# Substitutions in a minibinder against bacterial ribosomal protein bS16

The binder covers a surface of bS16, a protein of the bacterial small ribosomal subunit, where a helix lies beside several strands. Aliphatic and aromatic side chains form a hydrophobic patch between them, bordered by polar helix residues and by a loop containing prolines and an aspartate.

Target sequence: MSVKIRLRRMGKKKQPHYRLAVVDSRVKRDGRFIEFVGRYVPTTDPHTVEFKEDRLFYWLGEGAICSDTVSSLLRQNGLLQKWHELKAGKAKAEDKKTAAAKPAAGESAETAQDS

Starting design, a 74-residue minibinder with three helices: GWEETYEKLGPEGQEKLRQKIIRSYRDKIEIHTLLVRETEAKPYYDLPPKEREEIIEEFREYIRITKRKLRKLQ

Folding the sequences together gives this model.
């Protein structure tokens, strides 16, 4: 399934209000979306951002493609870094298990059964 | 809003809030710059051409206003 996350403009002309909408890229109708995973209100100072982090990260893990604007919003608010850290932590845990097996040929071969 | 909160803070809190607002303005400018590009490049909003042009100009005006506010804080 190919999924995109993009801003969807809501609100009145002089009061822009956006939702982060998860959409199936195969569905062309603008009114259809899978779910909202956040919102952005630029008219406040500082601007207001809200994210449903669990839902956002779920869709990122499913391979959702963020628009440039959504990517920037996530980066600005630390969500993209947090996502990369979550992935890196998972990958590092996997790599650590694999790296331990790999260098076992050099360092831990002698103590493998004792360790 | 934020001006009332600003006045109630001590100097350290005032500087933190000022920097947060400066960052917010920079972020708003970036977001709306990208919205202009996305709206020009793709009709994802499914708007008639005239309404699309009006929205793009609204974004650009918002960028100009926000840049002016940013200069006052820096």
């Amino acid at each position: 399934m190919s999924v995109k996350i993009r801003l969807r403009r809501m609100g009145k002309k002089k009061q822009p209000h956006y939702r982060l909408a998860v959409v199936d890229s195969r569905v062309k109708r603008d009114g259809r979306f899978i779910e909202f995973v956040g919102r952005y209100v630029p008219t406040t100072d500082p601007h207001t951002v809200e994210f449903k982090e669990d839902r956002l990260f779920y869709w990122l893990g499913e391979g959702a493609i963020c628009s440039d604007t959504v990517s920037s919003l996530l980066r600005q608010n630390g969500l993209l870094q947090k996502w990369h850290e979550l992935k890196a932590g998972k990958a590092k845990a996997e790599d650590k298990k694999t790296a331990a097996a790999k260098p076992a040929a050099g360092e831990s071969a002698e103590t493998a059964q004792d360790s | 809003g934020w001006e009332e909160t600003y006045e109630k803070l001590g100097p350290e809190g005032q500087e933190k809030l000022r920097q947060k607002i400066i960052r917010s303005y920079r972020d708003k400018i970036e977001i709306h710059t990208l919205l202009v590009r996305e709206t020009e490049a793709k009709p994802y909003y499914d708007l008639p051409p005239k309404e699309r042009e009006e929205i793009i100009e609204e974004f650009r005006e918002y960028i100009r206003i926000t840049k002016r506010k940013l200069r006052k804080l820096q």

All structures and outcomes described here are computed, and none rests on a binding measurement. Each variant is compared with the template, the best design up to that point. Substitutions always refer to the binder, and target residues are identified as such.

## Helix 2 and the flanking helix 3

The first variant combines K42D in a loop with E58I in helix 3 and ranks about level with the starting design, which remains the template. Glu58 gives up its salt bridge to target Arg9, Tyr25 loses its contact with target Asp45, and both new side chains only graze the surface. The salt bridge therefore appears dispensable here.

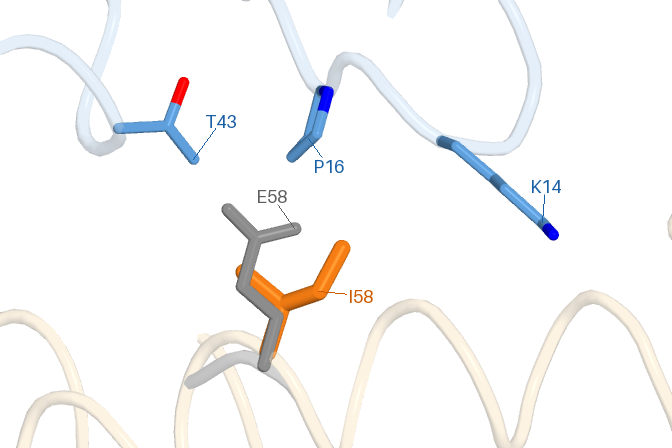
E58I near target Lys14, Pro16 and Thr43, with the old binder overlaid on the new pose, the old side chain in gray, the new one in orange and target residues in blue. In every panel, a dashed line is a polar contact in that particular model; the text goes by what most predictions agree on, which may be fewer bonds.

D27S with I31K, both in helix 2, ranks far lower. In the template, Asp27 contacts target Gln76, and Ile31 sits in the patch among target Tyr40, Thr69, Ser72, Leu73 and Gln76. The variant cannot be placed reliably on the target. Burying a charge in the patch is a plausible cause, although D27S may contribute.

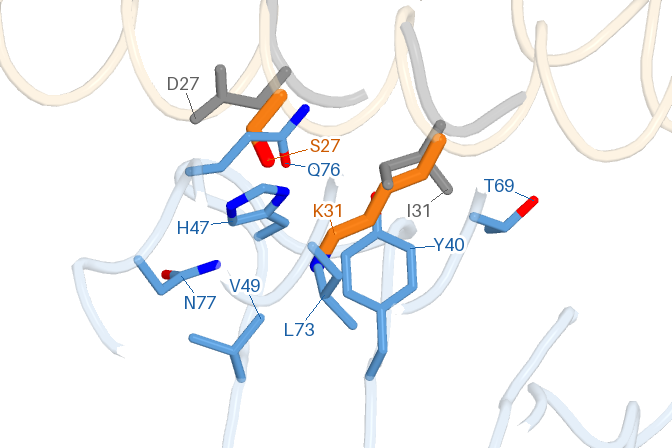
I31K and D27S overlaid on the template's pose, near target Tyr40, His47, Leu73 and Gln76.

S24H and K28L together give a poorer predicted binder. Ser24 hydrogen-bonds to the backbone of target His47, while Lys28 bonds to the backbone of target Pro42 and Thr44 and pairs with target Asp45. His24 merely brushes target Pro46, and Leu28 retains only packing against target His47. This target loop seems to favor polar partners.

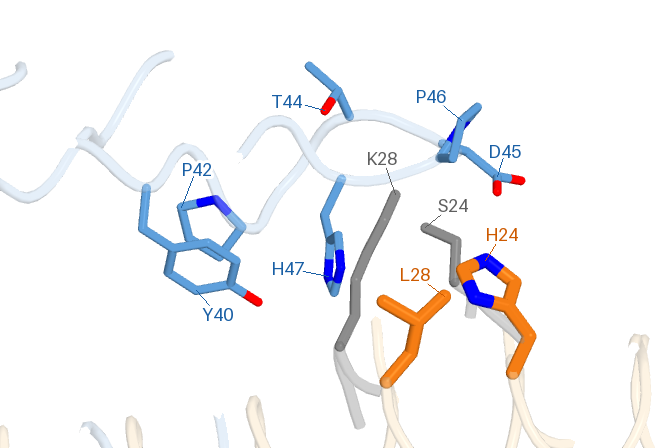
K28L and S24H beside target Pro42, Thr44, Asp45, Pro46 and His47.

When S24H is paired with E38Q, the variant ranks far lower. Glu38, late in helix 2, accepts hydrogen bonds from the backbone of target Asp68 and Thr69, whereas Gln38 keeps only the bond to the threonine side chain. His24 again makes little contact. A carboxylate suits the exposed amides at the start of a helix, which may explain why this pair fares worse than the previous one.

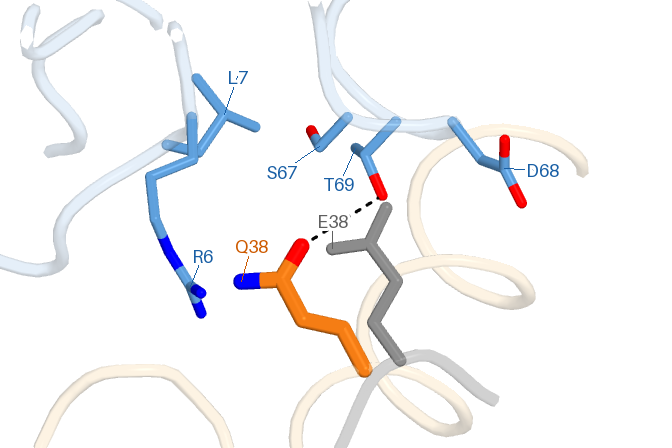
E38Q beside target Ser67, Asp68 and Thr69.

The combination of S24W and E30M ranks lower. Trp24 still rests on target Pro46 but lacks the serine's hydrogen bond, and the bridge from Lys28 to target Asp45 disappears. Met30 forfeits the bonds that Glu30 makes to target Ser72 and Gln76. Either loss of polar contact could account for the decline.

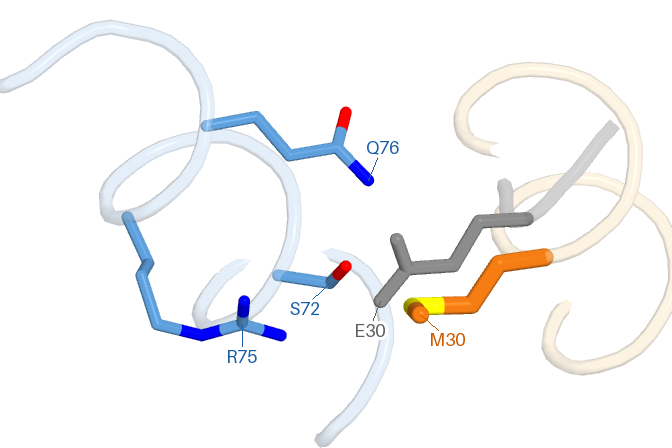
E30M opposite target Ser72, Arg75 and Gln76.

I31Q plus E58Q is a poorer predicted binder than the template. Gln31 bonds to target Ser72, but of the isoleucine's packing it preserves only that against target Leu73. Gln58 exchanges the bridge to target Arg9 for a bond to the backbone of target Lys14. The binder shifts and loses packing on target Pro46, possibly because a polar residue anchors it less well in the patch.

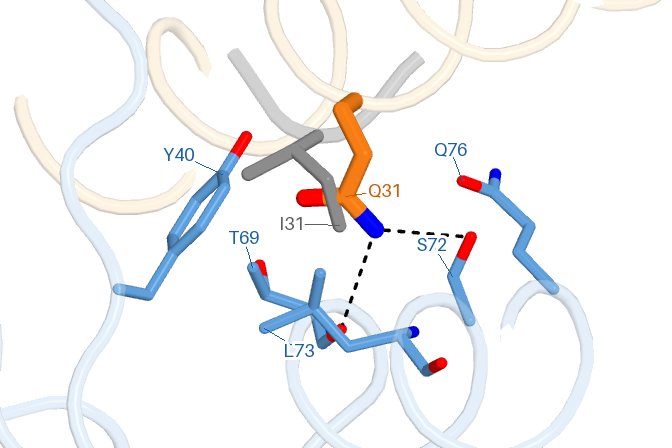
I31Q among target Tyr40, Thr69, Ser72, Leu73 and Gln76.

## The face of helix 2 and the loop beyond it

K20I with L34N ranks higher and becomes the template. Ile20 lies against target Pro46, as the lysine does. Asn34 keeps the leucine's contact with target Thr69, drops that with target Asp68 and adds a hydrogen bond to target Ser72. Nearby, Arg37 gains a salt bridge to target Asp68. A nonpolar residue by the proline and a polar one at the rim may each help, but their effects are not separated.

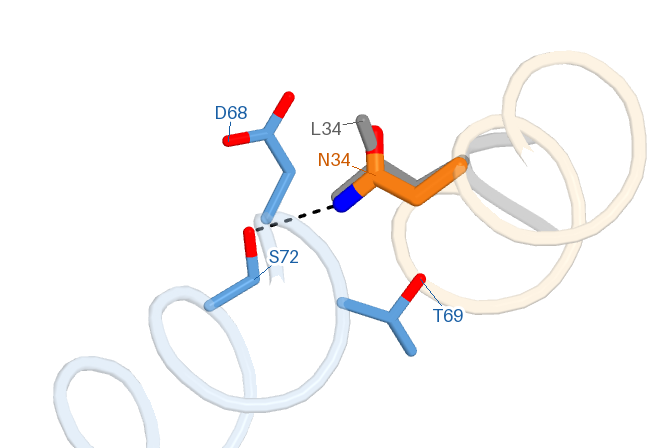
L34N beside target Asp68, Thr69 and Ser72.

I31L and I55M leave the ranking essentially unchanged and are not carried forward. Leu31 reaches the same target residues as Ile31, and position 55 in helix 3 stays at the fringe of target Arg9. The patch apparently accepts either of these equally sized aliphatic side chains.

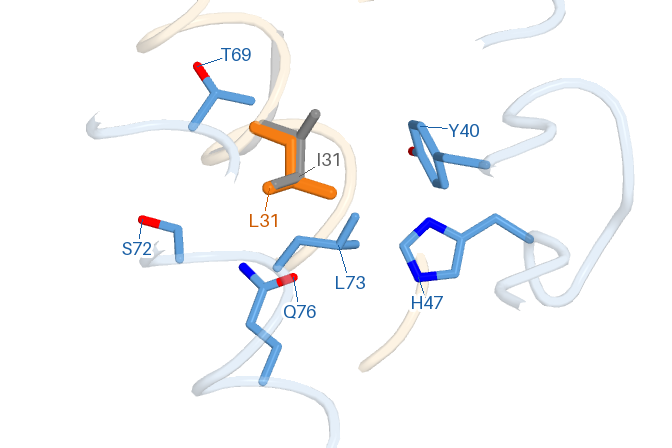
I31L among target Tyr40, Thr69, Ser72, Leu73 and Gln76.

P43K and Y44K, in the loop after helix 2, yield a better predicted binder, and both enter the template. Tyr44 only skims target Arg6, and neither Pro43 nor the new lysines make a lasting target contact. The contacts do not explain this gain.

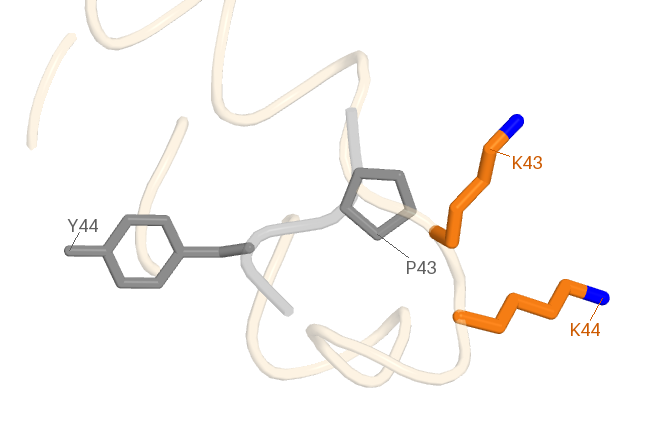
Y44K and P43K, with the old binder overlaid on the new pose and no target residue near enough to draw.

With I31V and E58L, the design ranks far lower. No dependable pose emerges to compare with the packing of Ile31 and the salt bridge of Glu58. Since an earlier variant tolerates isoleucine at position 58, the likelier cause is that valine is too short to fill the patch.

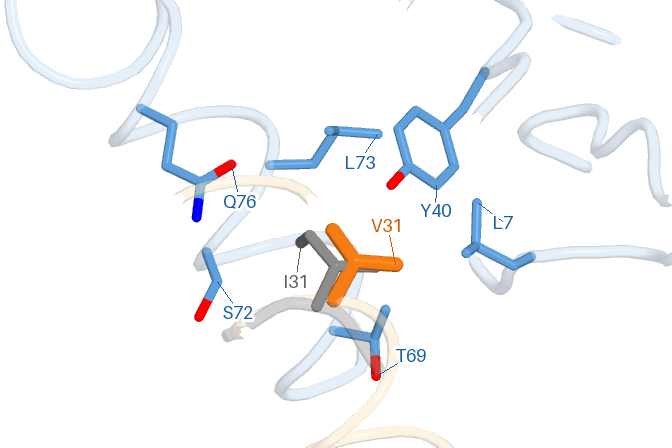
I31V overlaid on the template's pose, near target Leu7, Tyr40, Thr69 and Leu73.

## The polar rim and the target's proline loop

E30S combined with E38L makes a much poorer predicted binder. Glu30 bonds to target Ser72 and Gln76 and pairs with target Arg75, while the short Ser30 hardly reaches the surface. Leu38 cannot reproduce the glutamate's hydrogen bonds to target Asp68 and Thr69. Removing the negative charge near target Asp68 apparently does not offset these losses along the target helix.

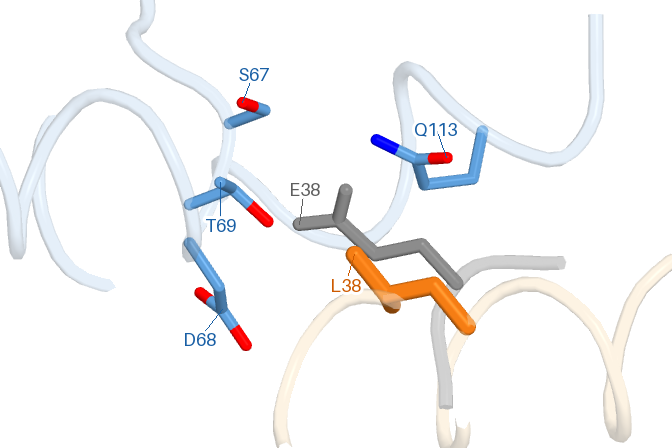
E38L beside target Ser67, Asp68 and Thr69.

The variant carrying I21E and S24W ranks far below the template. Ile21 normally lies against target Asp45 and Pro46, with Ser24 bonded to target His47, but the variant's placement is uncertain. A carboxylate facing the aspartate may compound the cost of a bulky residue at position 24.

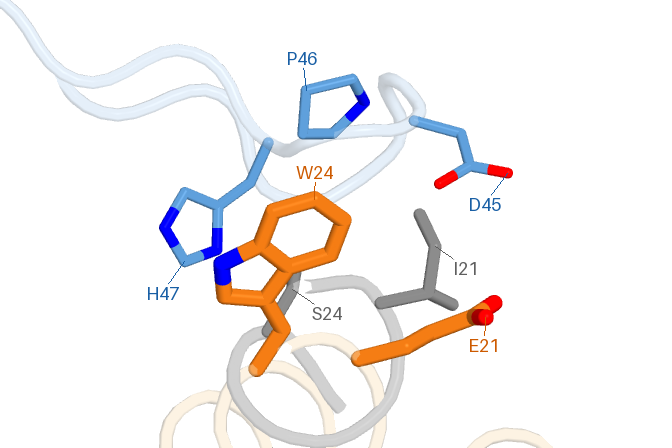
S24W and I21E with target Asp45, Pro46 and His47.

G1S with Y62F ranks higher, and the template takes on both. Position 1 has no persistent target contact before or after. In helix 3, Tyr62 hydrogen-bonds to the backbone of target Pro42, whereas Phe62 packs against that residue. An aromatic ring suits proline's nonpolar surface, a plausible source of the gain, though G1S cannot be excluded.

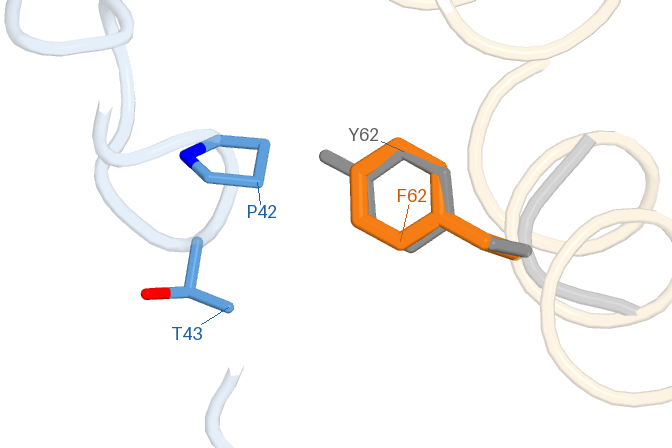
Y62F beside target Pro42 and Thr43.

## The hydrophobic patch and its surroundings

Introducing I31F and F59I produces a poorer predicted binder. Phe31 extends to target Leu7 and Tyr18 in the strands but loses the isoleucine's contacts with target Ser72 and Gln76. Ile59 gives up the faint contact of Phe59 with target Tyr18. The ring at position 31 may fit the helical side of the patch less well.

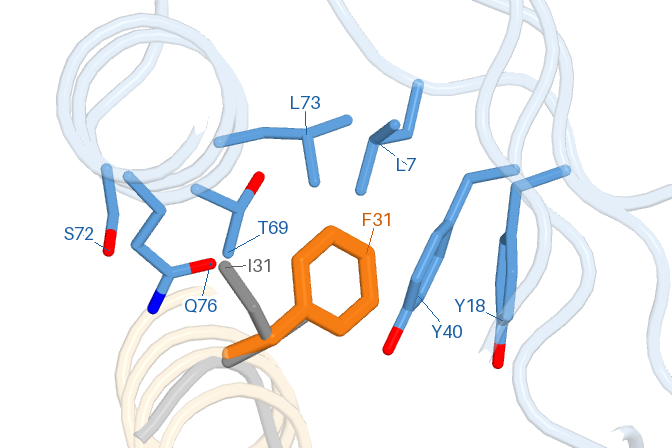
I31F among target Leu7, Tyr18, Tyr40, Thr69 and Leu73.

R23Y together with E58Y ranks far lower. The substitutions remove the arginine that bonds to the backbone of target Gln76 and the glutamate that pairs with target Arg9. With no reliable pose for the variant, lost polar contacts cannot be distinguished from poorly accommodated rings.

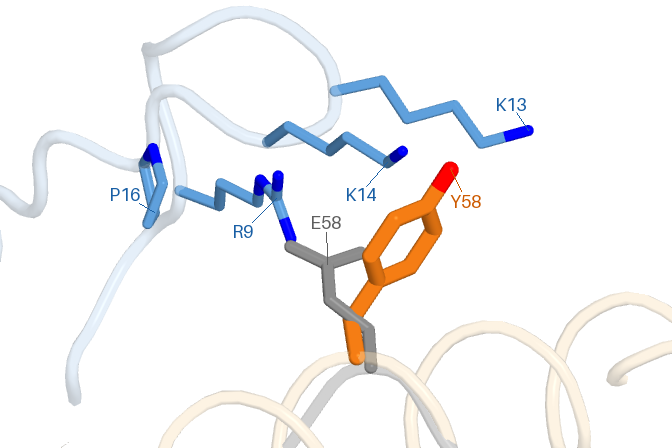
E58Y overlaid on the template's pose, near target Arg9, Lys13, Lys14 and Pro16.

Pairing I31M with E38Y gives a much poorer predicted binder. Of the isoleucine's partners, Met31 keeps only target Tyr40 and Leu73. Tyr38 leans on target Ser72 instead of capping the target helix. The binder shifts, and Arg23, Asp27 and Glu30 lose polar contacts around target Arg75 and Gln76, suggesting that position 31, position 38 or both help align helix 2.

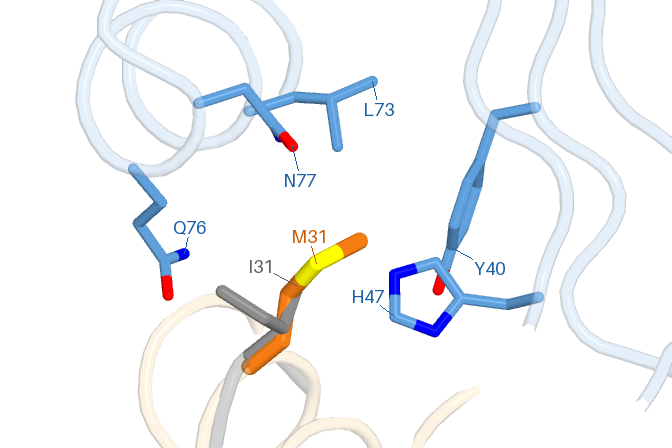
I31M near target Tyr40, His47, Leu73 and Gln76, with the old binder overlaid on the new pose.

## Helix 2 between target Asp45 and Gln76

The K28E and E30N variant ranks far lower. Glu28 finds hydrogen bonds to target Tyr40 and His47, but lacks the lysine's bonds to the loop backbone and its bridge to target Asp45. Asn30 keeps a bond to target Gln76 without the glutamate's bridge to target Arg75. Complementary charge probably matters at one or both sites.

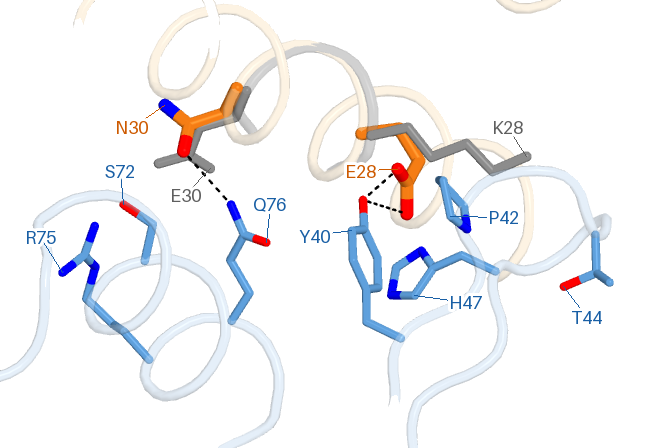
K28E and E30N with target Tyr40, Pro42, His47, Arg75 and Gln76.

I20V and I21W result in a far poorer predicted binder. Both positions still touch target Pro46, but Trp21 lacks the isoleucine's contact with target Asp45. Tyr25 also loses its bond to that aspartate, and Arg23 its bond to target Gln76. The large indole may disturb how helix 2 sits, although the smaller Val20 could share responsibility.

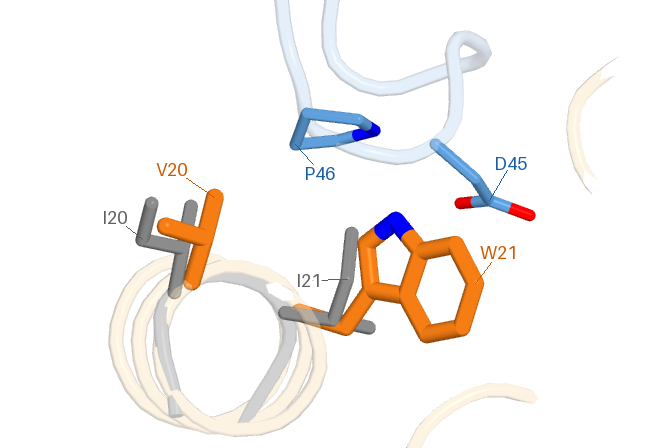
I21W and I20V beside target Asp45 and Pro46, with the old binder overlaid on the new pose.

I21R with D27H ranks far below the template. Arg21 replaces the isoleucine's packing with a salt bridge to target Asp45, while Lys28 loses its own, so the two may compete. His27 lies against target His47 and Gln76, but the hydrogen bonds from Arg23 and the backbone of position 27 to that glutamine are gone.

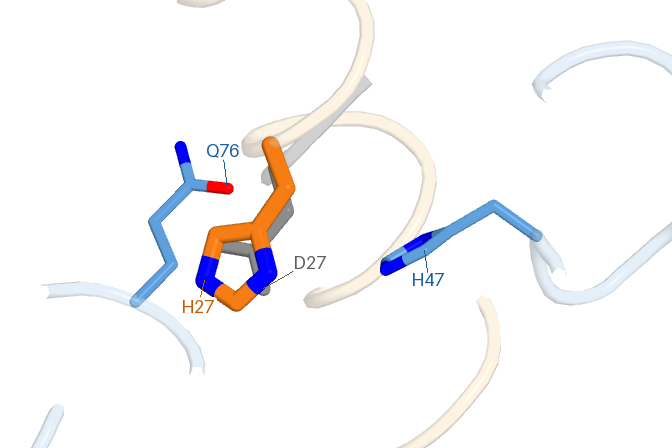
D27H beside target His47 and Gln76.

## The whole interface

The best design overall carries G1S, K20I, L34N, P43K, Y44K and Y62F. It ranks far higher than the starting design, and its interface is predicted with confidence.

Final sequence: SWEETYEKLGPEGQEKLRQIIIRSYRDKIEIHTNLVRETEAKKKYDLPPKEREEIIEEFREFIRITKRKLRKLQ

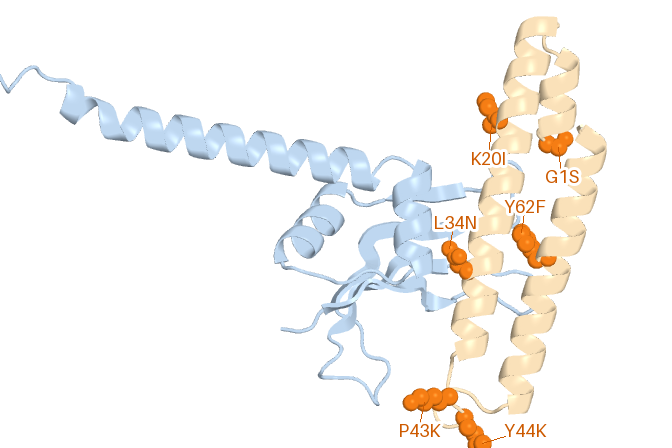
The final complex, with the target in pale blue, the binder in pale orange and side chains that differ from the start as orange spheres.

The predictions favor an interface carried mainly by helix 2, although paired substitutions make each positional preference an inference. At its centre, position 31 does best with isoleucine or leucine against target Tyr40, Thr69 and Leu73. Variants with valine, methionine, phenylalanine, glutamine or lysine there all rank lower, so shape appears to matter as well as hydrophobicity.

Along the target helix, the favored partners are polar. Glu38 caps its start, Asn34 bonds to target Ser72, Glu30 pairs with target Arg75, and Arg23 and Asp27 engage target Gln76. Against the target loop, the predictions favor isoleucines at positions 20 and 21, a small hydrogen-bonding serine at 24, lysine at 28 and phenylalanine at 62. The salt bridge from position 58 seems less important.

The changes to avoid, according to the predictions, are added bulk at positions 21 and 24, charge at 21 or 31, loss of the lysine at 28, and neutral replacements for the glutamates at 30 and 38.